# Reading a nanobody interface on a bacterial acyltransferase, one mutation at a time

The target is a bacterial 1-acyl-sn-glycerol-3-phosphate acyltransferase, an enzyme that adds a second fatty acyl chain to lysophosphatidic acid to make phosphatidic acid, a precursor of membrane phospholipids. The binder is a nanobody, a single antibody domain that contacts its target mainly through three variable loops, CDR1, CDR2 and CDR3. Every structure and every outcome below is computed by a prediction model, not measured, and real binding may differ.

Target sequence: MADRAYRLANWAFRRVLTWFADWQVEGQEHVPPFGPLIVIANHLSNLDPPLLAVSIPRRLHFVAKRTLFRWGLGVFLRAYGAYPVDRDGADTPAMLWALRLLRQDGTLVVFPEGHRNPQRGMRRGQPGLALLALKAQAPILPVGITGTEHLGPLWRVAFPTGRLRVRIGQPFTLPHWEGKLAREQLQALTDMAMERVAQLLPPGYRGVYGGATAGKKGATGL

Starting binder sequence: QVQLQQSGGGLVQAGGSLRLSCAASGRTSSILATGWFRQAPGKEREFVGGINFRFNNPTYADSVRGRFTISRDDAKATVYLQMNSLKPEDTAVYYCATEGLGGSSGDNYVPTIWGQGTQVTVSS

Predicted complex (target, then binder):
């Protein structure tokens, strides 16, 4: 049922991307073909979720602002796989929903920055990512998105332009930990995960994760 | 590193049963999940079912739900695919795959490791 709407919408969006944009994807072979998966990415525009959906060969699920779930748009968002959330604090129902999705081998997209940033620089990721990944024991797939920062209004889904790039890195798990993790430790784990996203991006997109270390170490083979 | 050895395929009459095995060796404690896939000639590989080791809860594709069962034997590091009520449409090469910790010591990346494949043929 919902998969038909998801597949049809993605088919249509692929046609639109081919007609109006220069859309390229690297690293699709890195996507785990089954099992629970958390996809993390930098967030530049409202087109990032559908762009990921057509770039990653898995059935993706998303969270979106509750205020977007109105009448017809709300029906479509639910069918596409979006869950309504409040961004202003702890959202226990959203966490429980995410854990249930992952327990059923679903794939959840998380934008750890919490907000889109059309200014391009990554902002510090929120520590809820680490908590989710550790509780779900789910691998994390880092993805870098470039070129969508100019595609702010939602109507641009019908008219995406520019050079759009999606780079999919290798999946990883967070390090094993013992005992309870304080907020500081969760933040450090989240930062480690977001550095994997930053490594997939040009320097101008890296923001607070723009260290000099990626260039100085040379190729790692990962 | 994890290595996989598959066994158990063959020829069977429609309505029959087969059990496929996927035995893991190496760093088997690092395995997070095992899945089964199949590929018929000229078709793309498709997901059949899988089991997440954290939740021990199998999932199945709609085409096999109710007919196929996934189980584990942790002592043997082996995952089984019990296939019942087989149909000619189930004819394919079946692959198991694992997702787990891999790479050099200290790496946390999660490679997918594939078994060698096992032919299953269902005659009408």
């Amino acid at each position: 049922m919902a998969d038909r709407a998801y597949r049809l919408a993605n088919w249509a969006f692929r046609r639109v991307l081919t007609w109006f944009a220069d859309w390229q994807v690297e690293g699709q072979e890195h996507v785990p073909p089954f099992g629970p998966l958390i996809v993390i990415a930098n967030h530049l525009s409202n087109l990032d979720p559908p762009l990921l959906a057509v770039s990653i060969p898995r059935r993706l699920h998303f969270v979106a602002k509750r205020t977007l779930f109105r009448w017809g748009l709300g029906v479509f968002l639910r069918a596409y796989g979006a869950y309504p959330v409040d961004r202003d604090g702890a959202d226990t129902p959203a966490m429980l929903w995410a854990l249930r999705l992952l327990r059923q081998d679903g794939t959840l997209v998380v934008f750890p920055e919490g907000h889109r940033n059309p200014q391009r620089g990554m902002r510090r990721g929120q520590p809820g990512l680490a908590l989710l990944a550790l509780k779900a024991q789910a691998p994390i797939l880092p993805v870098g998105i470039t070129g969508t920062e100019h595609l702010g209004p939602l109507w641009r889904v019908a008219f995406p332009t520019g050079r759009l790039r999606v780079r999919i890195g290798q999946p990883f798990t967070l390090p094993h930990w013992e005992g309870k993790l304080a907020r500081e430790q969760l933040q450090a784990l989240t930062d480690m995960a977001m550095e994997r996203v930053a490594q997939l991006l040009p320097p101008g997109y890296r923001g607070v994760y723009g260290g000099a270390t990626a260039g100085k170490k040379g190729a790692t083979g990962l | 590193q994890v290595q996989l050895q598959q066994s158990g395929g063959g020829l069977v009459q429609a309505g029959g049963s087969l059990r496929l095995s996927c035995a893991a060796s190496g760093r088997t404690s690092s395995i997070l999940a095992t899945g089964w896939f199949r590929q018929a000639p000229g078709k793309e590989r498709e997901f059949v079912g899988g089991i997440n080791f954290r939740f021990n809860n199998p999932t199945y594709a709609d085409s096999v739900r109710g007919r196929f069962t996934i189980s584990r034997d942790d002592a043997k590091a082996t995952v089984y695919l019990q296939m019942n009520s087989l149909k000619p449409e189930d004819t394919a090469v079946y692959y198991c795959a694992t997702e787990g910790l891999g790479g050099s010591s200290g790496d946390n990346y999660v490679p997918t490791i594939w078994g060698q494949g096992t032919q299953v043929t269902v005659s009408s």

Binder residues are numbered sequentially along the chain shown, not by an antibody numbering scheme.

## The site and the starting interface

The site on the target combines loops and helix surface. One loop, P32 to P36, is rich in proline and has the aromatic F34 in its middle. A second, Q170 to P175, offers P171, F172 and T173. Between and around them lie more polar features: R103, Q104 and D105, then K135, A136 and Q137, and finally R196 on a helix.

In the starting model, the binder surrounds F34 of the target with A33 from CDR1, F37 and F47 from the framework, and A97 and E99 from CDR3. CDR2 covers the polar side, where F55 packs against R103 and A136 and T59 hydrogen-bonds to D105. Further along CDR3, N108 pairs with T173 and Y109 rests on P171. This design is the first incumbent, and each mutant below is compared with the incumbent of its moment.

## D107R

D107 sits in CDR3, and this mutation replaces its negative side chain with a longer, positive one. The calculation disfavors the mutant, by a plain margin, and the incumbent stays.

In the incumbent, D107 has no steady contact with the target. For R107 the model does not settle on a placement it trusts, so there are no new contacts to interpret. The contacts therefore do not explain the loss.

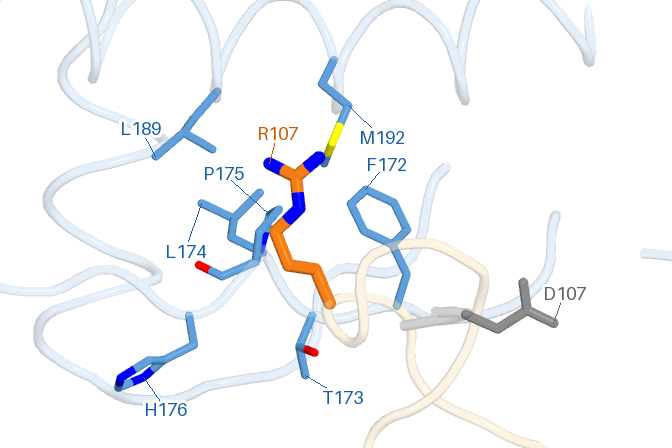
Close-up of D107R laid onto the earlier design's pose, with the old side chain in gray, the new one in orange, and target residues F172, T173, L174, P175, H176, L189 and M192 in blue. The close-ups each come from a single predicted structure, whose polar contacts are dashed; the text counts only contacts that most of the models share.

## E99N + Y109N

Two CDR3 mutations arrive together. E99N swaps a negative side chain for a shorter, neutral amide beside F34 of the target, and Y109N swaps a large aromatic for the same small amide near P171. The modelled interface improves by a large margin, and this double mutant becomes the incumbent.

E99 packs on P32 and F34 and its side chain hydrogen-bonds to the backbone of F34. N99 keeps that hydrogen bond and the packing on F34, but gives up P32. Y109 packs on P171, whereas N109 instead forms a hydrogen bond to R196 of the target. That new polar contact with a charged residue may contribute to the gain, but the two mutations are not tested apart, so neither can be given the credit.

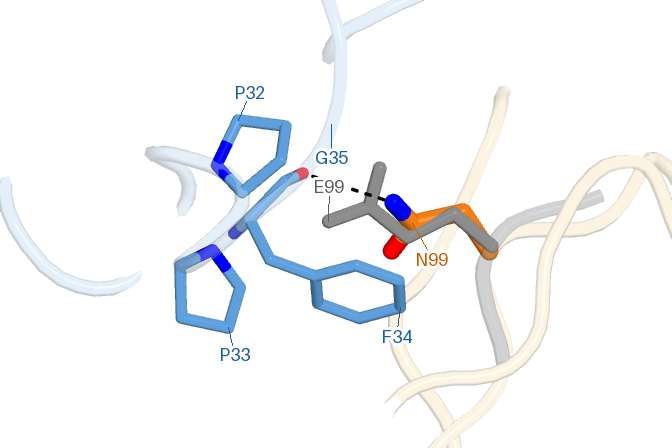
Close-up of E99N beside target residues P32, P33, F34 and G35.

## N108K

N108 lies in the stretch of CDR3 that runs along T173 of the target. The mutation exchanges its neutral amide for a long, positively charged side chain. The mutant is strongly disfavored by the calculation, so the incumbent stays.

The backbone of residue 108 hydrogen-bonds with the backbone of T173 before the mutation and still does so after it. The loss must therefore come from something other than that pairing. The added positive charge is a reasonable suspect, though no contact in the model confirms it.

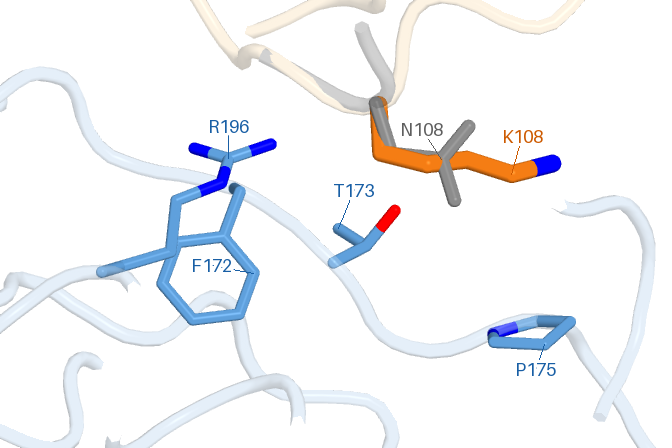
Close-up of N108K with target residues F172, T173, P175 and R196.

## L101I

L101 is another CDR3 residue near T173. Leucine and isoleucine have the same atoms and much the same greasiness, and differ only in where the side chain branches. The modelled interface improves plainly, and L101I is carried forward into the incumbent.

The contacts do not account for this. L101 packs on T173, while I101 only grazes it, so the mutant does better with less contact at this position. The benefit may lie in the shape of the loop itself, but the model's contact pattern cannot show that.

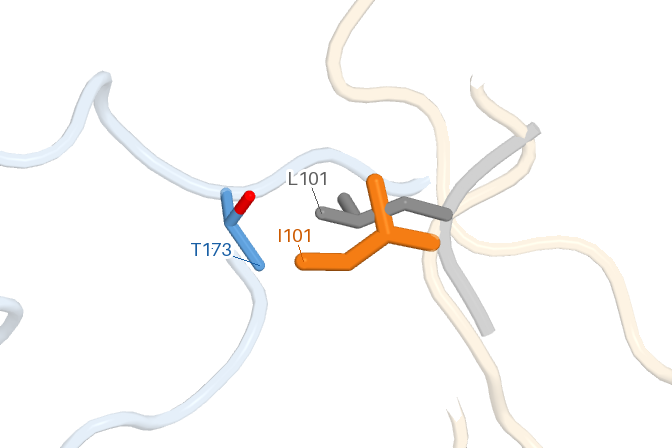
Close-up of L101I with target residue T173.

## N52D + N99Q

This mutant pairs a CDR2 mutation with a CDR3 one. N52D turns a neutral amide into a negative acid close to D105 of the target, and N99Q lengthens the amide beside F34 by one carbon. The modelled interface deteriorates badly, and the incumbent is kept.

N52 has only light contact with P36 and D105, whereas D52 places a second negative charge near D105. At the other position, N99 packs on F34 and hydrogen-bonds to its backbone; Q99 loses that bond and merely brushes P32, F34 and P139. Elsewhere, V110 stops packing on P139. Like charges and a lost hydrogen bond are both plausible costs, but the pair cannot show how much each one matters.

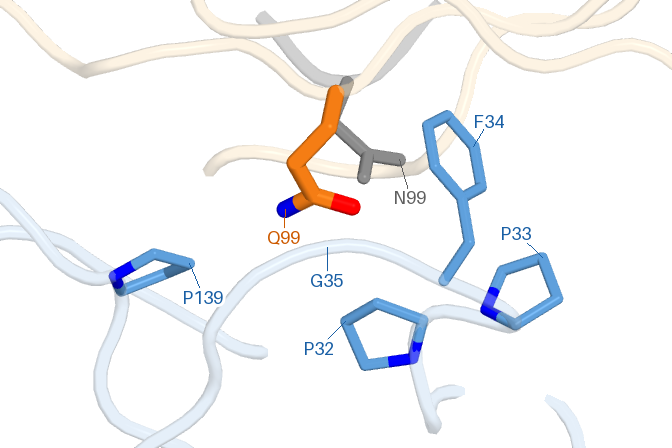
Close-up of N99Q with target residues P32, P33, F34, G35 and P139.

## F55W + N99S

Position 99 changes again, this time to a shorter hydroxyl side chain, alongside a CDR2 mutation that replaces one aromatic, F55, with a larger one. Once more the calculation disfavors the mutant by a large margin, and the incumbent stays.

W55 packs on R103 of the target just as F55 does, so that contact offers no reason for the loss. S99 does differ: the hydrogen bond to the backbone of F34 disappears, leaving only slight contact with F34 and P139. V110 again loses its packing on P139. The missing bond at position 99 fits the result, yet a cost from the bulkier tryptophan cannot be excluded.

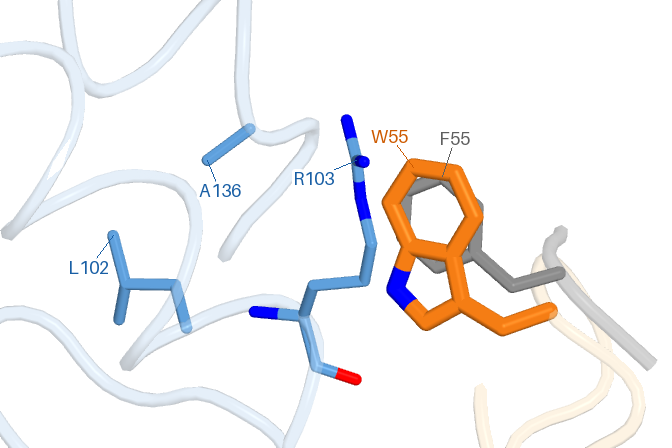
Close-up of F55W with target residues L102, R103 and A136.

## P111K

P111 is near the end of CDR3 and has no steady contact with the target. The mutation replaces a rigid, uncharged proline with a flexible, positive lysine. The calculation favors this mutant plainly, and P111K joins the incumbent.

K111 does not make a steady contact either, so any effect on the interface is indirect. In the new model, N52 hydrogen-bonds to D105 and to the backbone of R103, and F55 packs on A136 as well as R103. In exchange, A33 loses its packing on F34. These shifts accompany the improvement, but they do not prove its cause.

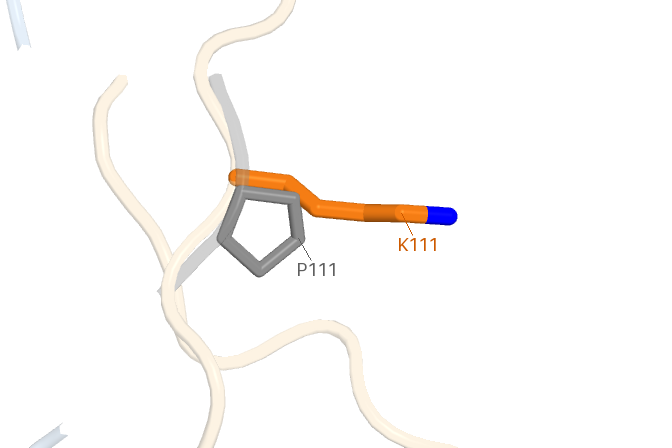
Close-up of P111K, where no target residue is close enough to be drawn.

## A33T

A33 sits in CDR1 near F34 of the target. Threonine adds a little bulk and a hydroxyl group. The calculation sees essentially no change, and the incumbent stays.

A33 touches F34 only lightly, and T33 spreads similarly light contact over F34, G35 and P36. More striking is what happens in CDR2: N52 loses its hydrogen bonds to D105 and the backbone of R103, and R54 loses one to the backbone of K135. Since the outcome holds steady, the loss of those bonds does not by itself predict a worse result.

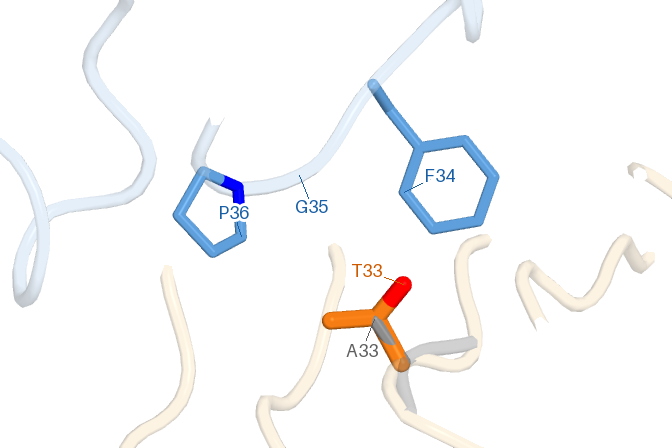
Close-up of A33T with target residues F34, G35 and P36.

## D107R in the current incumbent

The charge reversal at position 107 is now made on a binder that also carries N99, I101, N109 and K111. This time the mutant is level with the incumbent, which is retained.

In this background, the backbone of D107 hydrogen-bonds to R196 of the target. Because the bond comes from the backbone, it can survive a change of side chain, and it does. R107 also brings its positive charge close to that of R196, normally an unfavorable pairing, but here no overall cost appears. The same mutation was disfavored in the starting design, so its effect depends on the surrounding sequence.

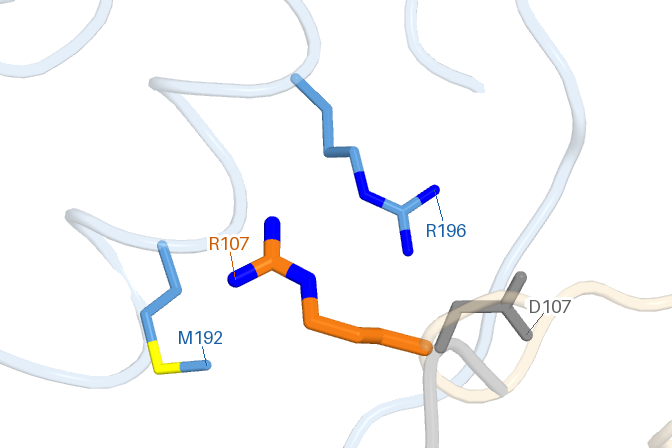
Close-up of D107R in the later background, with target residues M192 and R196.

## N108Y

Position 108 is changed again, now to a large aromatic without a charge. The modelled interface neither gains nor loses appreciably, and the incumbent remains.

The backbone pairing with T173 is preserved. N108 also packs on T173, whereas Y108 packs on P175 instead, so one modest contact replaces another. Set beside N108K, this suggests that size alone is not the problem at this position, and that lysine's charge is the likelier one.

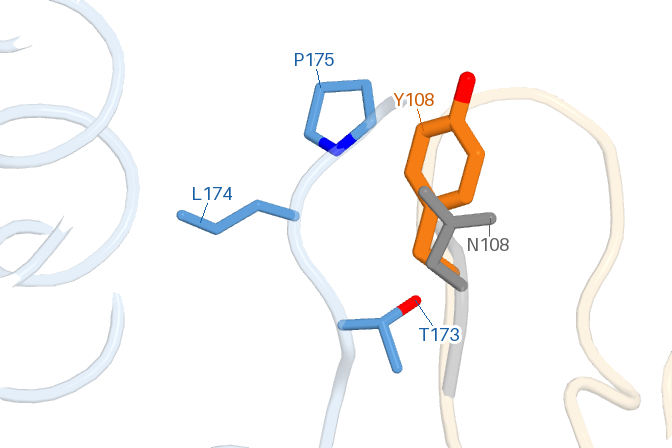
Close-up of N108Y with target residues T173, L174 and P175.

## G102D

G102 is a CDR3 glycine, and the mutation gives it a negative side chain. The result is a tie, and the incumbent is unchanged.

Neither G102 nor D102 has a steady contact with the target. A neutral outcome is consistent with a side chain that stays out of the interface.

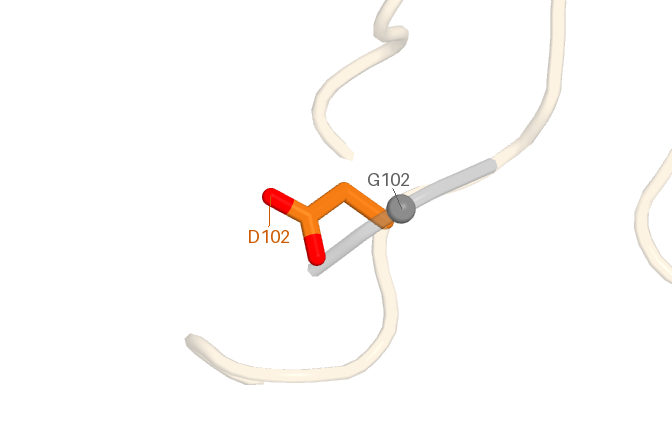
Close-up of G102D, where no target residue is close enough to be drawn.

## F55I

F55 in CDR2 packs on R103 and A136 of the target. Isoleucine keeps the position greasy but removes the aromatic ring. The mutant is disfavored by a plain margin, and the incumbent stays.

I55 still packs on R103 but no longer on A136. The CDR2 hydrogen bonds from N52 and R54 also vanish, while A33 regains its packing on F34. A33T loses the same hydrogen bonds without a penalty, so the smaller, non-aromatic side chain at position 55 is the more likely reason here.

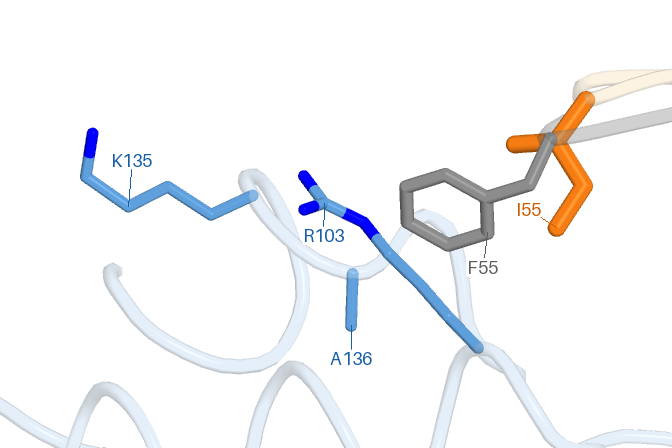
Close-up of F55I with target residues R103, K135 and A136.

## T34S

T34 is the CDR1 neighbor of A33. Serine keeps its hydroxyl and drops a methyl group. The calculation rates the two about equally, and the incumbent holds.

Both T34 and S34 touch F34 of the target only slightly. So small a trim at so light a contact gives little reason to expect a shift.

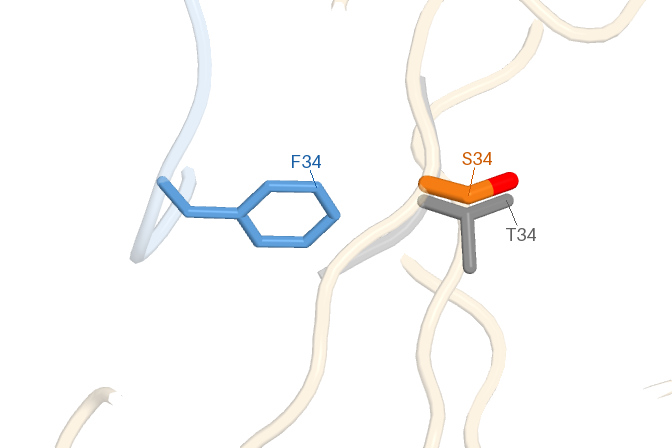
Close-up of T34S with target residue F34.

## V110K

V110 is a CDR3 residue facing the greasy part of the target's second loop. The mutation puts a long, positive side chain in place of a compact, greasy one. The modelled interface deteriorates severely, and the incumbent is kept.

V110 packs on P139, P171 and F172, and its backbone pairs with that of P171. With K110, the model finds no placement it trusts, so the fate of each contact cannot be read. A charged side chain is poorly suited to such greasy surroundings, which probably contributes to the loss.

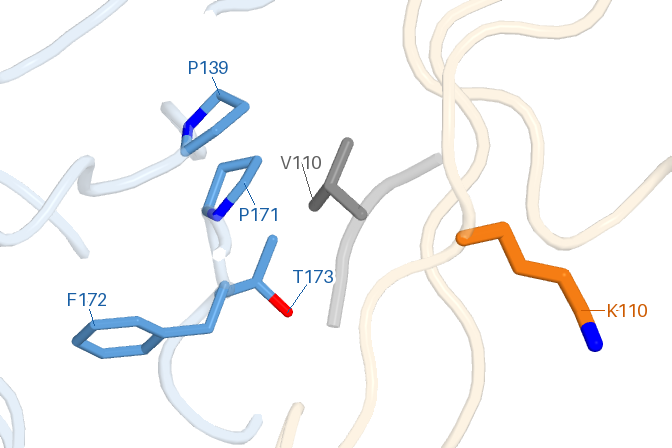
Close-up of V110K laid onto the earlier design's pose, with target residues P139, P171, F172 and T173.

## N57T

N57 lies in CDR2, where its side chain hydrogen-bonds to the backbone of R103 on the target. Threonine is smaller but still polar. The outcome does not move, and the incumbent stays.

T57 loses the hydrogen bond and only skims R103. In the calculation, then, this bond appears dispensable.

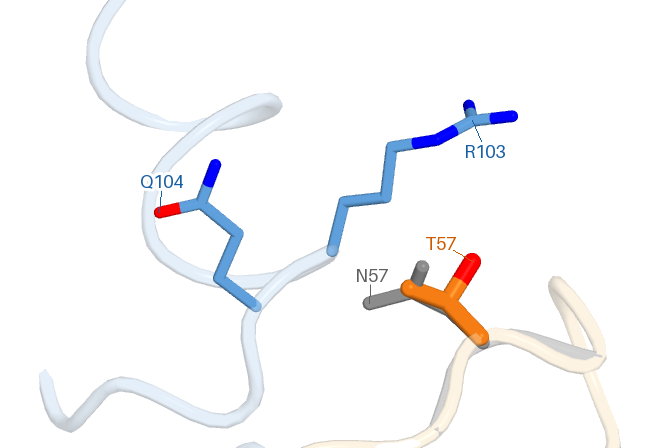
Close-up of N57T with target residues R103 and Q104.

## F55L

The last mutation returns to F55, this time testing leucine, another greasy side chain without a ring. The calculation disfavors it plainly, and the incumbent stands.

Like I55, L55 packs on R103 but loses A136. The N52 hydrogen bonds go too, and R54 exchanges its bond to the backbone of K135 for one to Q137. A33 again packs on F34. Two different aliphatic replacements now give the same verdict, which supports the inference that the aromatic ring matters here.

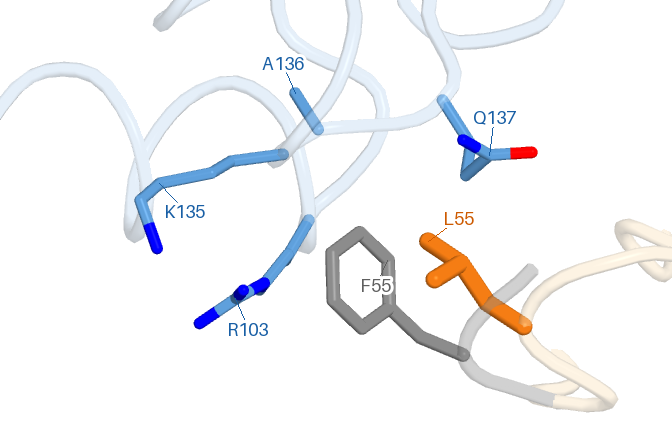
Close-up of F55L with target residues R103, K135, A136 and Q137.

## The final design

The overall best is the incumbent that carries E99N, Y109N, L101I and P111K. It is predicted to be far better than the starting design, and the model is confident in its interface.

Final binder sequence: QVQLQQSGGGLVQAGGSLRLSCAASGRTSSILATGWFRQAPGKEREFVGGINFRFNNPTYADSVRGRFTISRDDAKATVYLQMNSLKPEDTAVYYCATNGIGGSSGDNNVKTIWGQGTQVTVSS

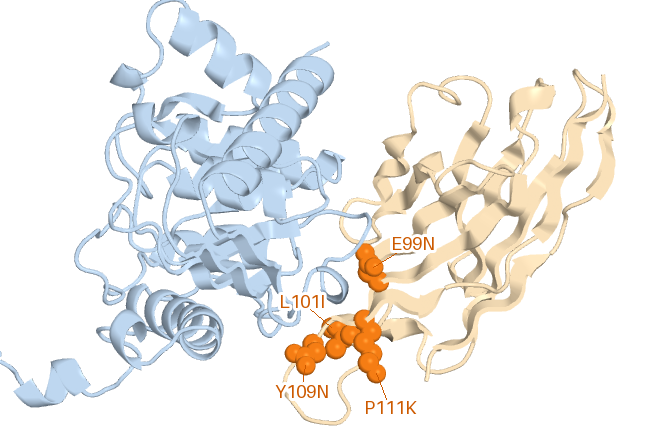
The whole final complex, with the target in pale blue, the binder in pale orange, and the side chains that differ from the start shown as orange spheres.

## What this target wants from a binder

The predictions favor a binder that encloses F34 of the target, keeps an aromatic over R103 and A136, and lays CDR3 along P171 to T173.

Around F34, the final model uses F37, F47, A97 and N99. Position 99 seems to want a short, neutral amide that can hydrogen-bond to the backbone of F34. Glutamine and serine both lose that bond and fare much worse, although each was tested with a second mutation. F37 and F47, like W114 on P33, were never varied, so their importance is inferred from contacts alone.

At position 55, phenylalanine is favored over isoleucine and leucine. Tryptophan remains unresolved because it was tested only alongside N99S. Nearby, T59 hydrogen-bonds to D105 in the final model but is untested. A negative charge at position 52 is best avoided near D105, though that caution also rests on a double mutant.

In CDR3, position 110 favors a compact, greasy side chain such as valine, and lysine there is strongly disfavored. Position 108 accepts asparagine or tyrosine but not lysine. N109 offers a hydrogen bond to R196, although its benefit was never separated from that of E99N. Positive charge is not bad everywhere: K111 helps without touching the target, for reasons the contacts leave open, as they do for I101.

The particular changes tried at positions 33, 34, 57 and 102 make little difference, and D107R is neutral only in the later background. The broader lesson is that counting contacts is not enough: some hydrogen bonds can vanish without a predicted cost, while a mutation outside the interface can bring a predicted gain.